User: The target is a bacterial 2-(R)-hydroxypropyl-CoM dehydrogenase, and the binder is a nanobody, numbered sequentially rather than by an antibody scheme.

Target: MLESQGRVAMVSGASRGIGRAVVERLLESGFTVSAGMRSPDALPEHPRLSRHRYDAEDLASAEGWVAGTLARHGRLDGLVNAAGINPMAGLHDADETALDALWRVNVKGPARLIRLAWPHLVAAGHGRVVNLSSLSGKRVKNANLGYAMSKFAVVALTHEVRREGWEQGIRATAVCPSFVNTDMTGHVTSWPREKMTQPADLARLIETCLLLPDEAVVAELLVNCRLEDLF

Starting design: QWQLVESGGGLVQAGGSLRLSCTASGFTFSDSFLGWYRQTAGNEREWVAFIYLSGFAMVADSVKGRFTISRDNAKNTVYLQMNSLKPEDTAVYYCAAFDYKENRRWHWGQGTPVTVSS

The predicted pose of the binder on its target:
């Protein structure tokens, strides 16, 4: 296992849900954390936490966040892409606005952050990228095709990061959960919230992915709170 | 054939200014992320400043308000303007470029010493 102490991780979507749980878990384990969110809100202050504005549709915010991380902490060892959206975008919708937003936020946002972070992840020597996909990135089941398409693209992006970064010490994991107990699943009534994957449990798995040695890195981590035929 | 050459270092009194230059030969900066790093004896190299292709630039908190990075792509040169220098700024300063296109790795200059006397 890599040492958590002295490692710097950027976490997007940090104000709530999975991203917030990841921030909390990484601080508890000894990481320095740079948290990115649309409104730098009240995450509790912590000596090893910096808070930055990040909007996945705003290039300057992404540049500013990476720059602010380097200015404050001097290095970058990990990037957790947990920001995302889930508007309804069906196959037969004539209005493509939601589909375009899904692409910009769920796919281009992470890709841009990875590109901006890349020199620093290489310099760190054991760079780690975790992208939050979904089981919707592995199969089509739910009635939101646009979300599934965006999450399949995140899996593809993650494998390209693995391929291009391998000789530079970069490893990457696509984390593909089913229902996670967050605001994003607030409309789900078909499965009890206490039986969903809890954000804290997912955060422990993500921490592990960030700390695995170069020879034991997980490419895809499929997490399901219930039985499916294939997952 | 990548080469980066720093110049402009030297001895300066506290409160003074220096301008470091770094010029590339054998290639152009157009596809490179550019930065300045510094190192004191017995310590790891620490980041000082960087500038993206977009022109977005940032400096480390320890030098904020005192140091400025800029680039001149026509001259294949990156600059570090260092004002209000302190004895703590004494280090060897390295120019660095990350090549996104061909090799996807860092290229480093030889370093230029800066000494700030009190």
């Amino acid at each position: 296992m890599l040492e958590s102490q002295g490692r710097v991780a950027m976490v997007s979507g940090a104000s709530r849900g999975i991203g917030r749980a990841v921030v909390e878990r990484l601080l508890e384990s000894g990481f320095t954390v740079s948290a990115g969110m649309r409104s730098p809100d009240a995450l509790p202050e912590h000596p090893r936490l910096s808070r930055h504005r990040y909007d996945a549709e705003d290039l300057a915010s992404a540049e500013g966040w990476v720059a602010g991380t380097l200015a404050r902490h001097g290095r970058l060892d990990g990037l957790v892409n947990a920001a995302g959206i889930n508007p309804m975008a069906g196959l037969h919708d004539a209005d493509e606005t939601a589909l375009d937003a899904l692409w910009r936020v769920n796919v281009k946002g992470p890709a841009r952050l990875i590109r901006l972070a890349w020199p620093h992840l290489v310099a760190a020597g054991h760079g780690r990228v975790v992208n939050l996909s979904s089981l919707s990135g592995k199969r089509v089941k739910n009635a939101n095709l646009g979300y599934a398409m965006s999450k399949f693209a995140v899996v593809a992006l993650t494998h390209e990061v693995r391929r291009e970064g391998w000789e530079q010490g970069i490893r990457a994991t696509a984390v593909c959960p089913s229902f996670v107990n967050t605001d994003m699943t607030g409309h789900v009534t078909s499965w009890p919230r206490e039986k969903m994957t809890q954000p804290a449990d997912l955060a422990r798995l993500i921490e592990t992915c960030l700390l695995l040695p170069d020879e034991a890195v997980v490419a895809e981590l499929l997490v399901n709170c219930r039985l499916e035929d294939l997952f | 054939q990548w080469q980066l050459v720093e110049s402009g270092g030297g001895l300066v009194q506290a409160g003074g200014s220096l301008r470091l230059s770094c010029t590339a030969s054998g290639f152009t900066f157009s596809d490179s992320f550019l930065g300045w790093y510094r190192q004191t004896a017995g310590n790891e190299r620490e980041w000082v400043a960087f500038i993206y292709l977009s022109g977005f630039a940032m400096v480390a908190d320890s030098v904020k308000g005192r140091f400025t990075i800029s680039r001149d792509n026509a001259k294949n040169t990156v600059y570090l303007q260092m004002n209000s220098l302190k004895p703590e700024d004494t280090a060897v300063y390295y120019c660095a470029a990350f090549d996104y296109k061909e090799n996807r790795r860092w290229h480093w200059g030889q370093g230029t010493p800066v000494t700030v006397s009190s």

How does the nanobody sit?

Advisor: It lies across a mostly helical surface. Its framework W47 and CDR2 loop cover the target helix from E63 to A71, while its F33 in CDR1 and F98, Y100 and W106 in CDR3 surround target P119. All structures and effects on binding here are computed predictions, with nothing measured.

User: Take V to Y at position 59 in CDR2, where valine grazes target A71. In which direction does that push binding?

Advisor: Nowhere; predicted binding stays put. Tyrosine also just brushes A71, suggesting a peripheral position.

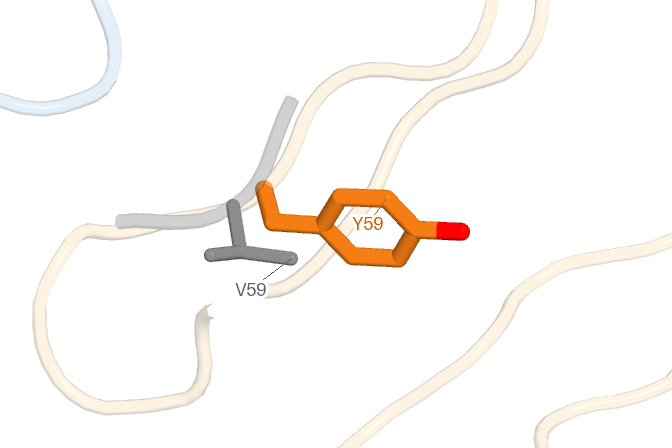
V to Y at position 59, old side chain gray and new orange, with no target residue (blue in other close-ups) near enough to draw. Here and below, any dashes link polar atoms that lie close in one sampled model; the discussion ignores those that don't recur across predictions.

User: Binder F98 rests against target W118, P119 and V122. Does F to I at position 98 make a weaker binder?

Advisor: No, modelled binding is about unchanged. Isoleucine keeps only V122, but new contacts may compensate, including a hydrogen bond from binder Y52 to target H120.

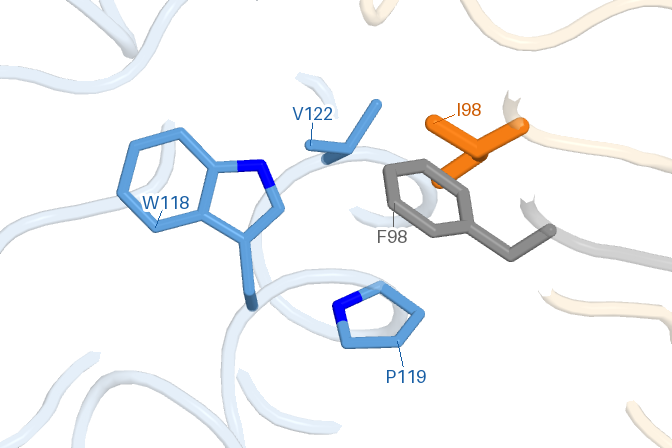
F to I at position 98, with target W118, P119 and V122.

User: Binder F50 in CDR2 touches target A67 and L70. Claim: F to M at position 50 gives a better binder. Agree or disagree?

Advisor: Disagree; it is predicted to be about equal. Methionine reaches the same residues, so a flexible hydrophobic chain seems as suitable as a ring.

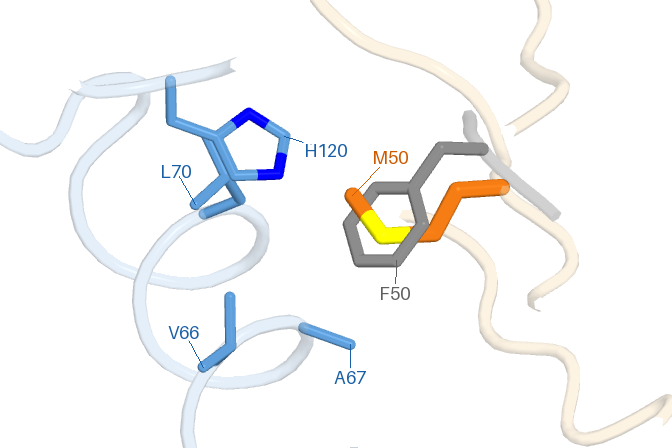
F to M at position 50, with target V66, A67, L70 and H120.

User: Binder Y100 hydrogen-bonds to the backbone of target R115 and leans on P119. Which describes Y to F at position 100: stronger or weaker?

Advisor: Neither; computed binding is equivalent. Phenylalanine keeps P119 but lacks the hydroxyl, so that hydrogen bond appears dispensable.

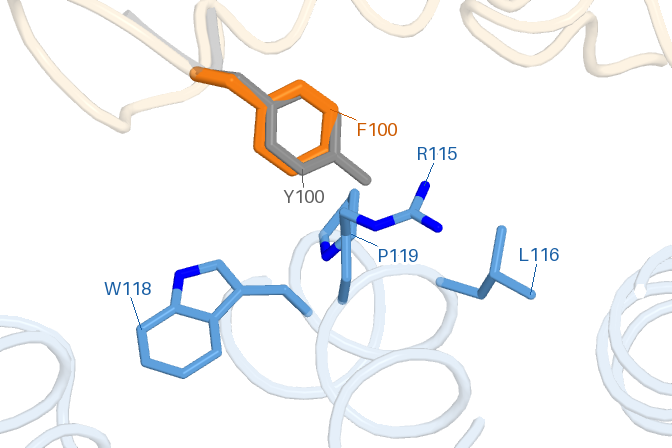
Y to F at position 100, with target R115, L116, W118 and P119.

User: Does Y to W at position 100, beside the same target R115 and P119, leave binding unchanged?

Advisor: No, predicted binding goes down. The variant has no reliable placement on the target, perhaps because tryptophan is too bulky here.

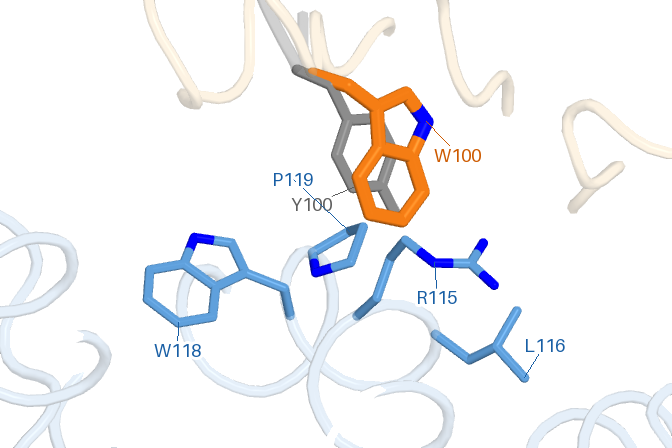
Y to W at position 100, with target R115, L116, W118 and P119.

User: Binder M58 in CDR2 lies against target A67 and A71. True or false: M to V at position 58 would cost some binding.

Advisor: False; binding is expected to hold. The shorter valine keeps A67 and loses A71, a contact that apparently adds little.

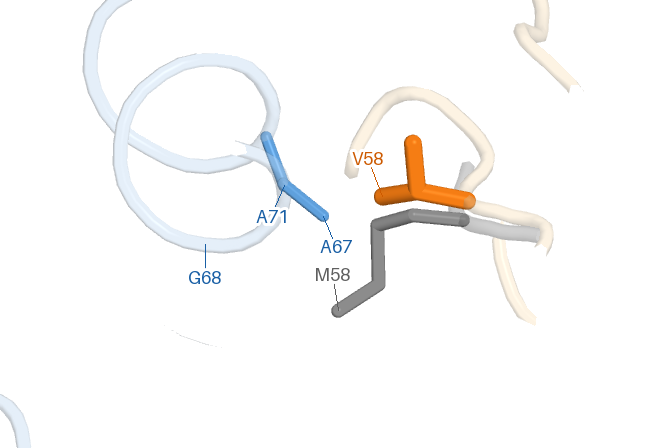
M to V at position 58, with target A67, G68 and A71.

User: Binder F98 still meets target W118, P119 and V122. Which way does F to S at position 98 push binding?

Advisor: Neither way, in the prediction. Serine makes no lasting contact and the nanobody shifts. Binder F50 reaches target P119 and binder Y52 bonds to target H120, possibly offsetting the loss.

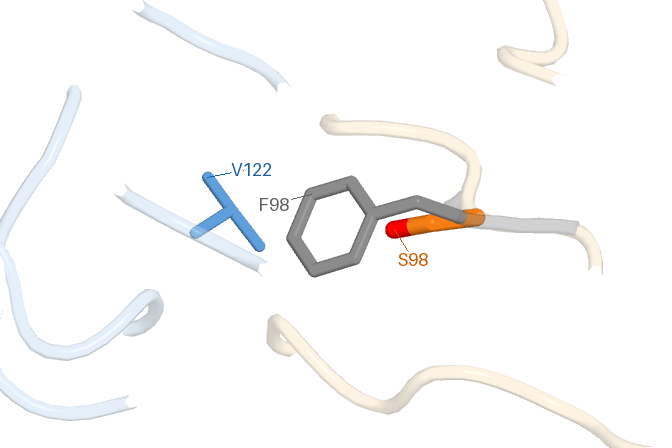
F to S at position 98, with target V122 and the old binder overlaid on the new pose.

User: Does Y to L at position 100, removing the ring beside target R115 and P119, weaken the binder?

Advisor: No, modelled binding is about the same. Leucine has no consistent contact, but binder F50 and Y52 again pick up target P119 and H120, respectively, which may compensate.

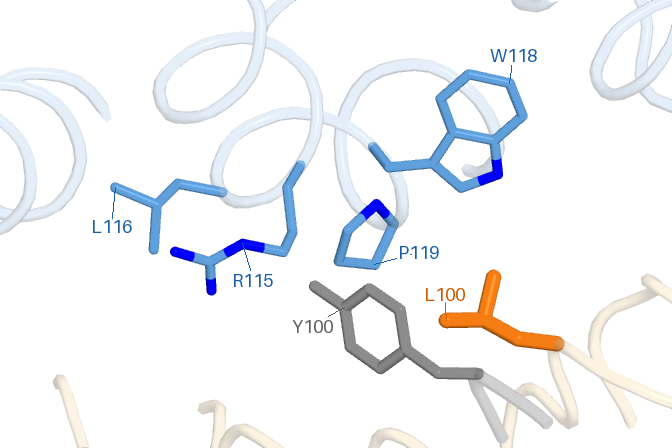
Y to L at position 100, with target R115, L116, W118 and P119.

User: Claim: F to W at position 98, enlarging the ring against target W118, P119 and V122, improves binding. Agree or disagree?

Advisor: Disagree; it is predicted to bind worse. No dependable arrangement emerges. Since smaller residues are tolerated in this design, crowding is a plausible cause.

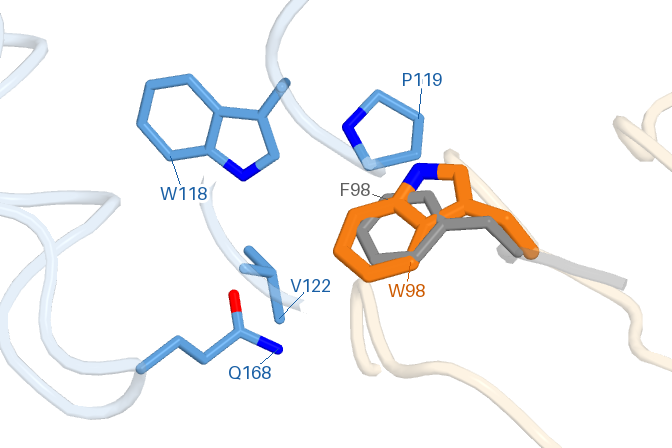
F to W at position 98, with target W118, P119, V122 and Q168.

User: Binder F56 in CDR2 covers target E63, G64 and A67. Does F to R at position 56 give a stronger binder or a weaker one?

Advisor: A weaker one, by prediction, with its placement uncertain. Glycine and alanine leave a flat patch of helix that probably suits a ring better than a flexible charged chain, despite the nearby glutamate.

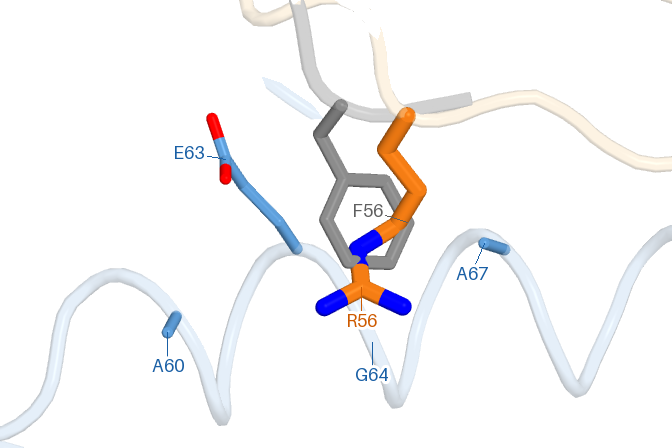
F to R at position 56, with target A60, E63, G64 and A67.

User: Binder N103 in CDR3 only skims target Q168. Does N to T at position 103 leave binding unchanged?

Advisor: No, predicted binding goes up, making this the best design so far, and T103 carries forward. Threonine has no persistent target partner, so the contacts do not explain the gain.

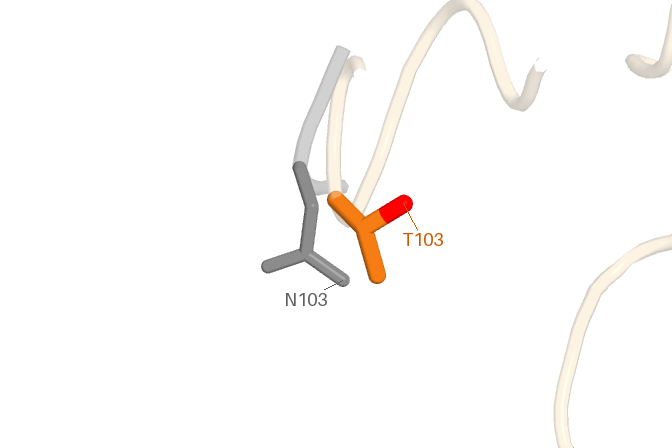
N to T at position 103, with no target residue near enough to draw.

User: Binder Y52 in CDR2 now nestles against target E63, V66 and L116. True or false: Y to D at position 52 would cost binding.

Advisor: True, and the predicted loss is large. The nanobody cannot be placed with confidence. Aspartate removes the ring's packing surface and probably brings a repelling charge near target E63.

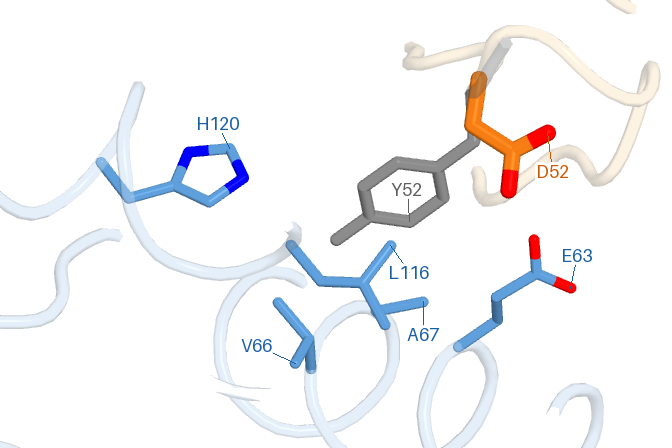
Y to D at position 52, overlaid on the earlier pose, with target E63, V66, A67, L116 and H120.

User: With T103 present, binder F98 still touches target W118, P119 and V122. In which direction does F to I at position 98 push binding now?

Advisor: Downward, in the model. Isoleucine keeps P119 and V122 but loses W118, and the nanobody shifts. The same substitution is neutral in the starting design, so its effect seems to depend on the rest of CDR3.

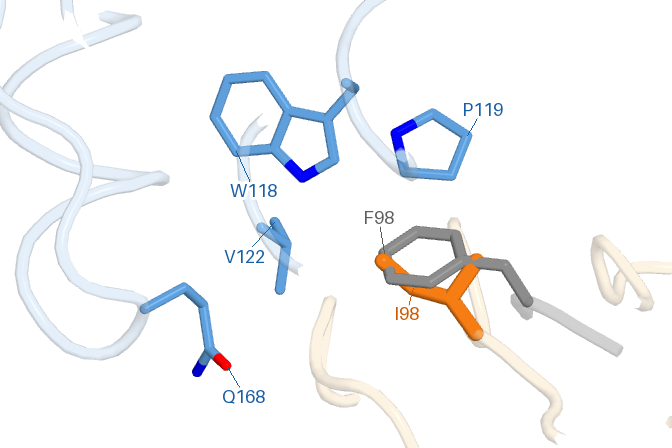
F to I at position 98, with target W118, P119, V122 and Q168.

User: In the best design so far, M58 touches only target A67. Does M to F at position 58 make a weaker binder?

Advisor: No, a stronger one is predicted, and F58 is kept. The ring spans target A67 and L70, probably covering this nonpolar patch more fully. Binder F50 moves from those residues to target P119 and H120, and binder D61 gains a backbone hydrogen bond with target A71, which may also help.

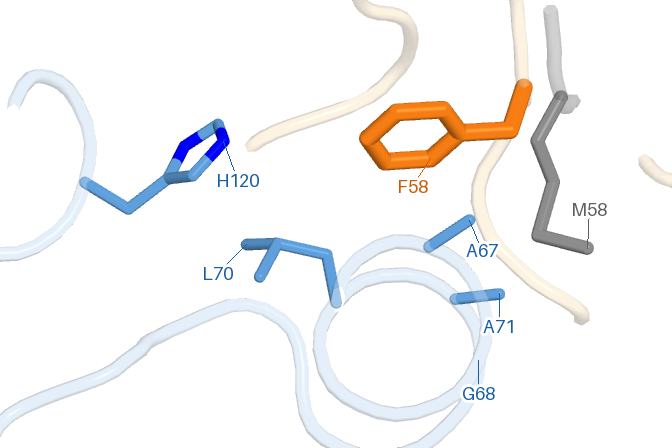
M to F at position 58, with target A67, G68, L70, A71 and H120.

User: Binder T28 in CDR1 has no regular target contact. Claim: T to S at position 28 beats the best design so far. Agree or disagree?

Advisor: Disagree; computed binding is about equal. Serine stays off the target too, so the missing methyl group probably matters little.

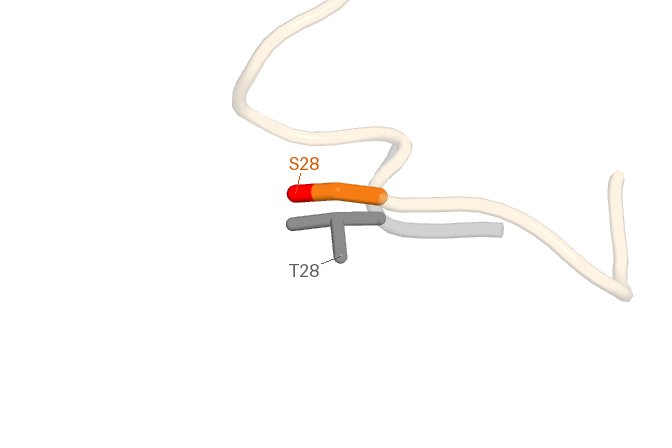
T to S at position 28, with no target residue near enough to draw.

User: Binder F33 sits against target P119. Which describes F to L at position 33: stronger or weaker?

Advisor: Stronger, as modelled, so L33 joins T103 and F58. Leucine keeps P119. Binder F50 trades target P119 for L70, and binder S54 and Y100 regain hydrogen bonds to target E63 and R115, respectively, though the bond from binder D61 is lost. The smaller side chain may let neighbouring loops settle better.

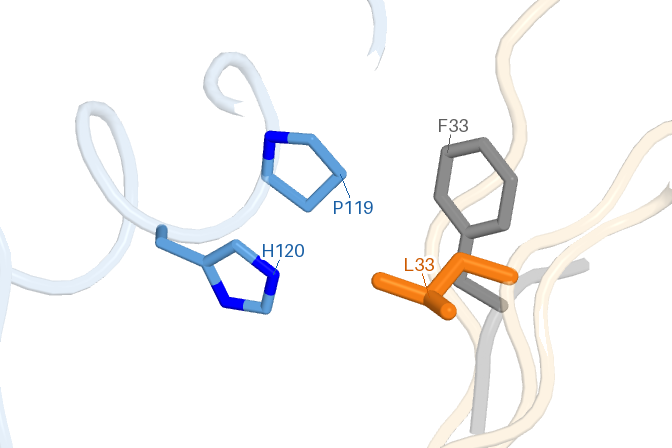
F to L at position 33, with target P119 and H120.

User: Binder W106 presses on target P119 and hydrogen-bonds to its backbone. Does W to V at position 106 leave binding unchanged?

Advisor: No, predicted binding falls. Valine touches target V122 instead, and binder S54 loses its bond to target E63. New contacts, such as binder Y37 with target A123, apparently cannot replace tryptophan's broad ring and hydrogen-bond donor.

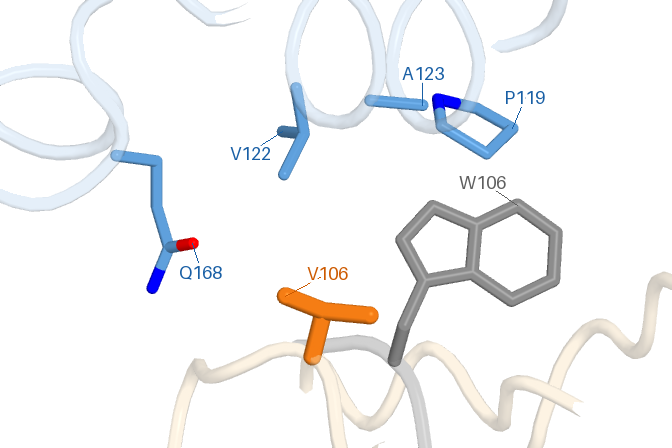
W to V at position 106, with target P119, V122, A123 and Q168.

User: Which design is best overall?

Advisor: The one combining N to T at position 103, M to F at position 58 and F to L at position 33. It is predicted to bind far better than the start, with a confidently modelled interface.

Final design: QWQLVESGGGLVQAGGSLRLSCTASGFTFSDSLLGWYRQTAGNEREWVAFIYLSGFAFVADSVKGRFTISRDNAKNTVYLQMNSLKPEDTAVYYCAAFDYKETRRWHWGQGTPVTVSS

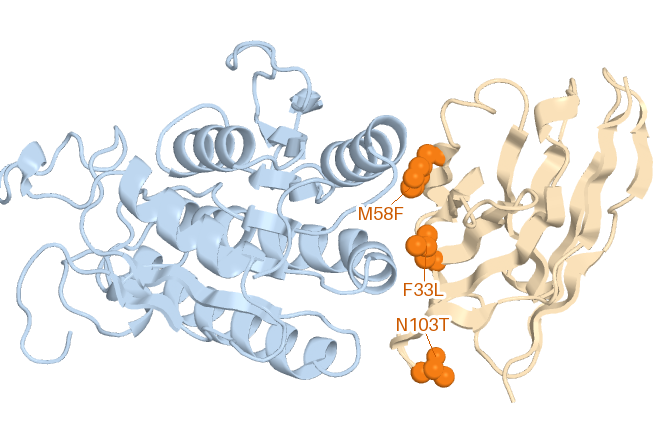
The final complex, target pale blue and binder pale orange, with side chains that differ from the start as orange spheres.

User: What does this target want from a binder?

Advisor: The predictions favor hydrophobic cover for the target helix from E63 to A71, supplied by binder W47, rings at 56 and 58, and phenylalanine at 50, where methionine also serves in the starting design. Around target L116 to V122, they favor binder Y52, leucine at 33, phenylalanine at 98 and tryptophan at 106. Binder position 100 tolerates tyrosine, phenylalanine or leucine in the starting design, and threonine is preferred to asparagine at 103 for unclear reasons.

Binder S54 hydrogen-bonds to target E63, and binder R104 forms a salt bridge with target E164, though no variant tests either position.

The predictions disfavor tryptophan at binder positions 98 and 100, valine at 106, and isoleucine at 98 once T103 is present. They also disfavor swapping CDR2 rings for charges: arginine at 56 and, above all, aspartate at 52.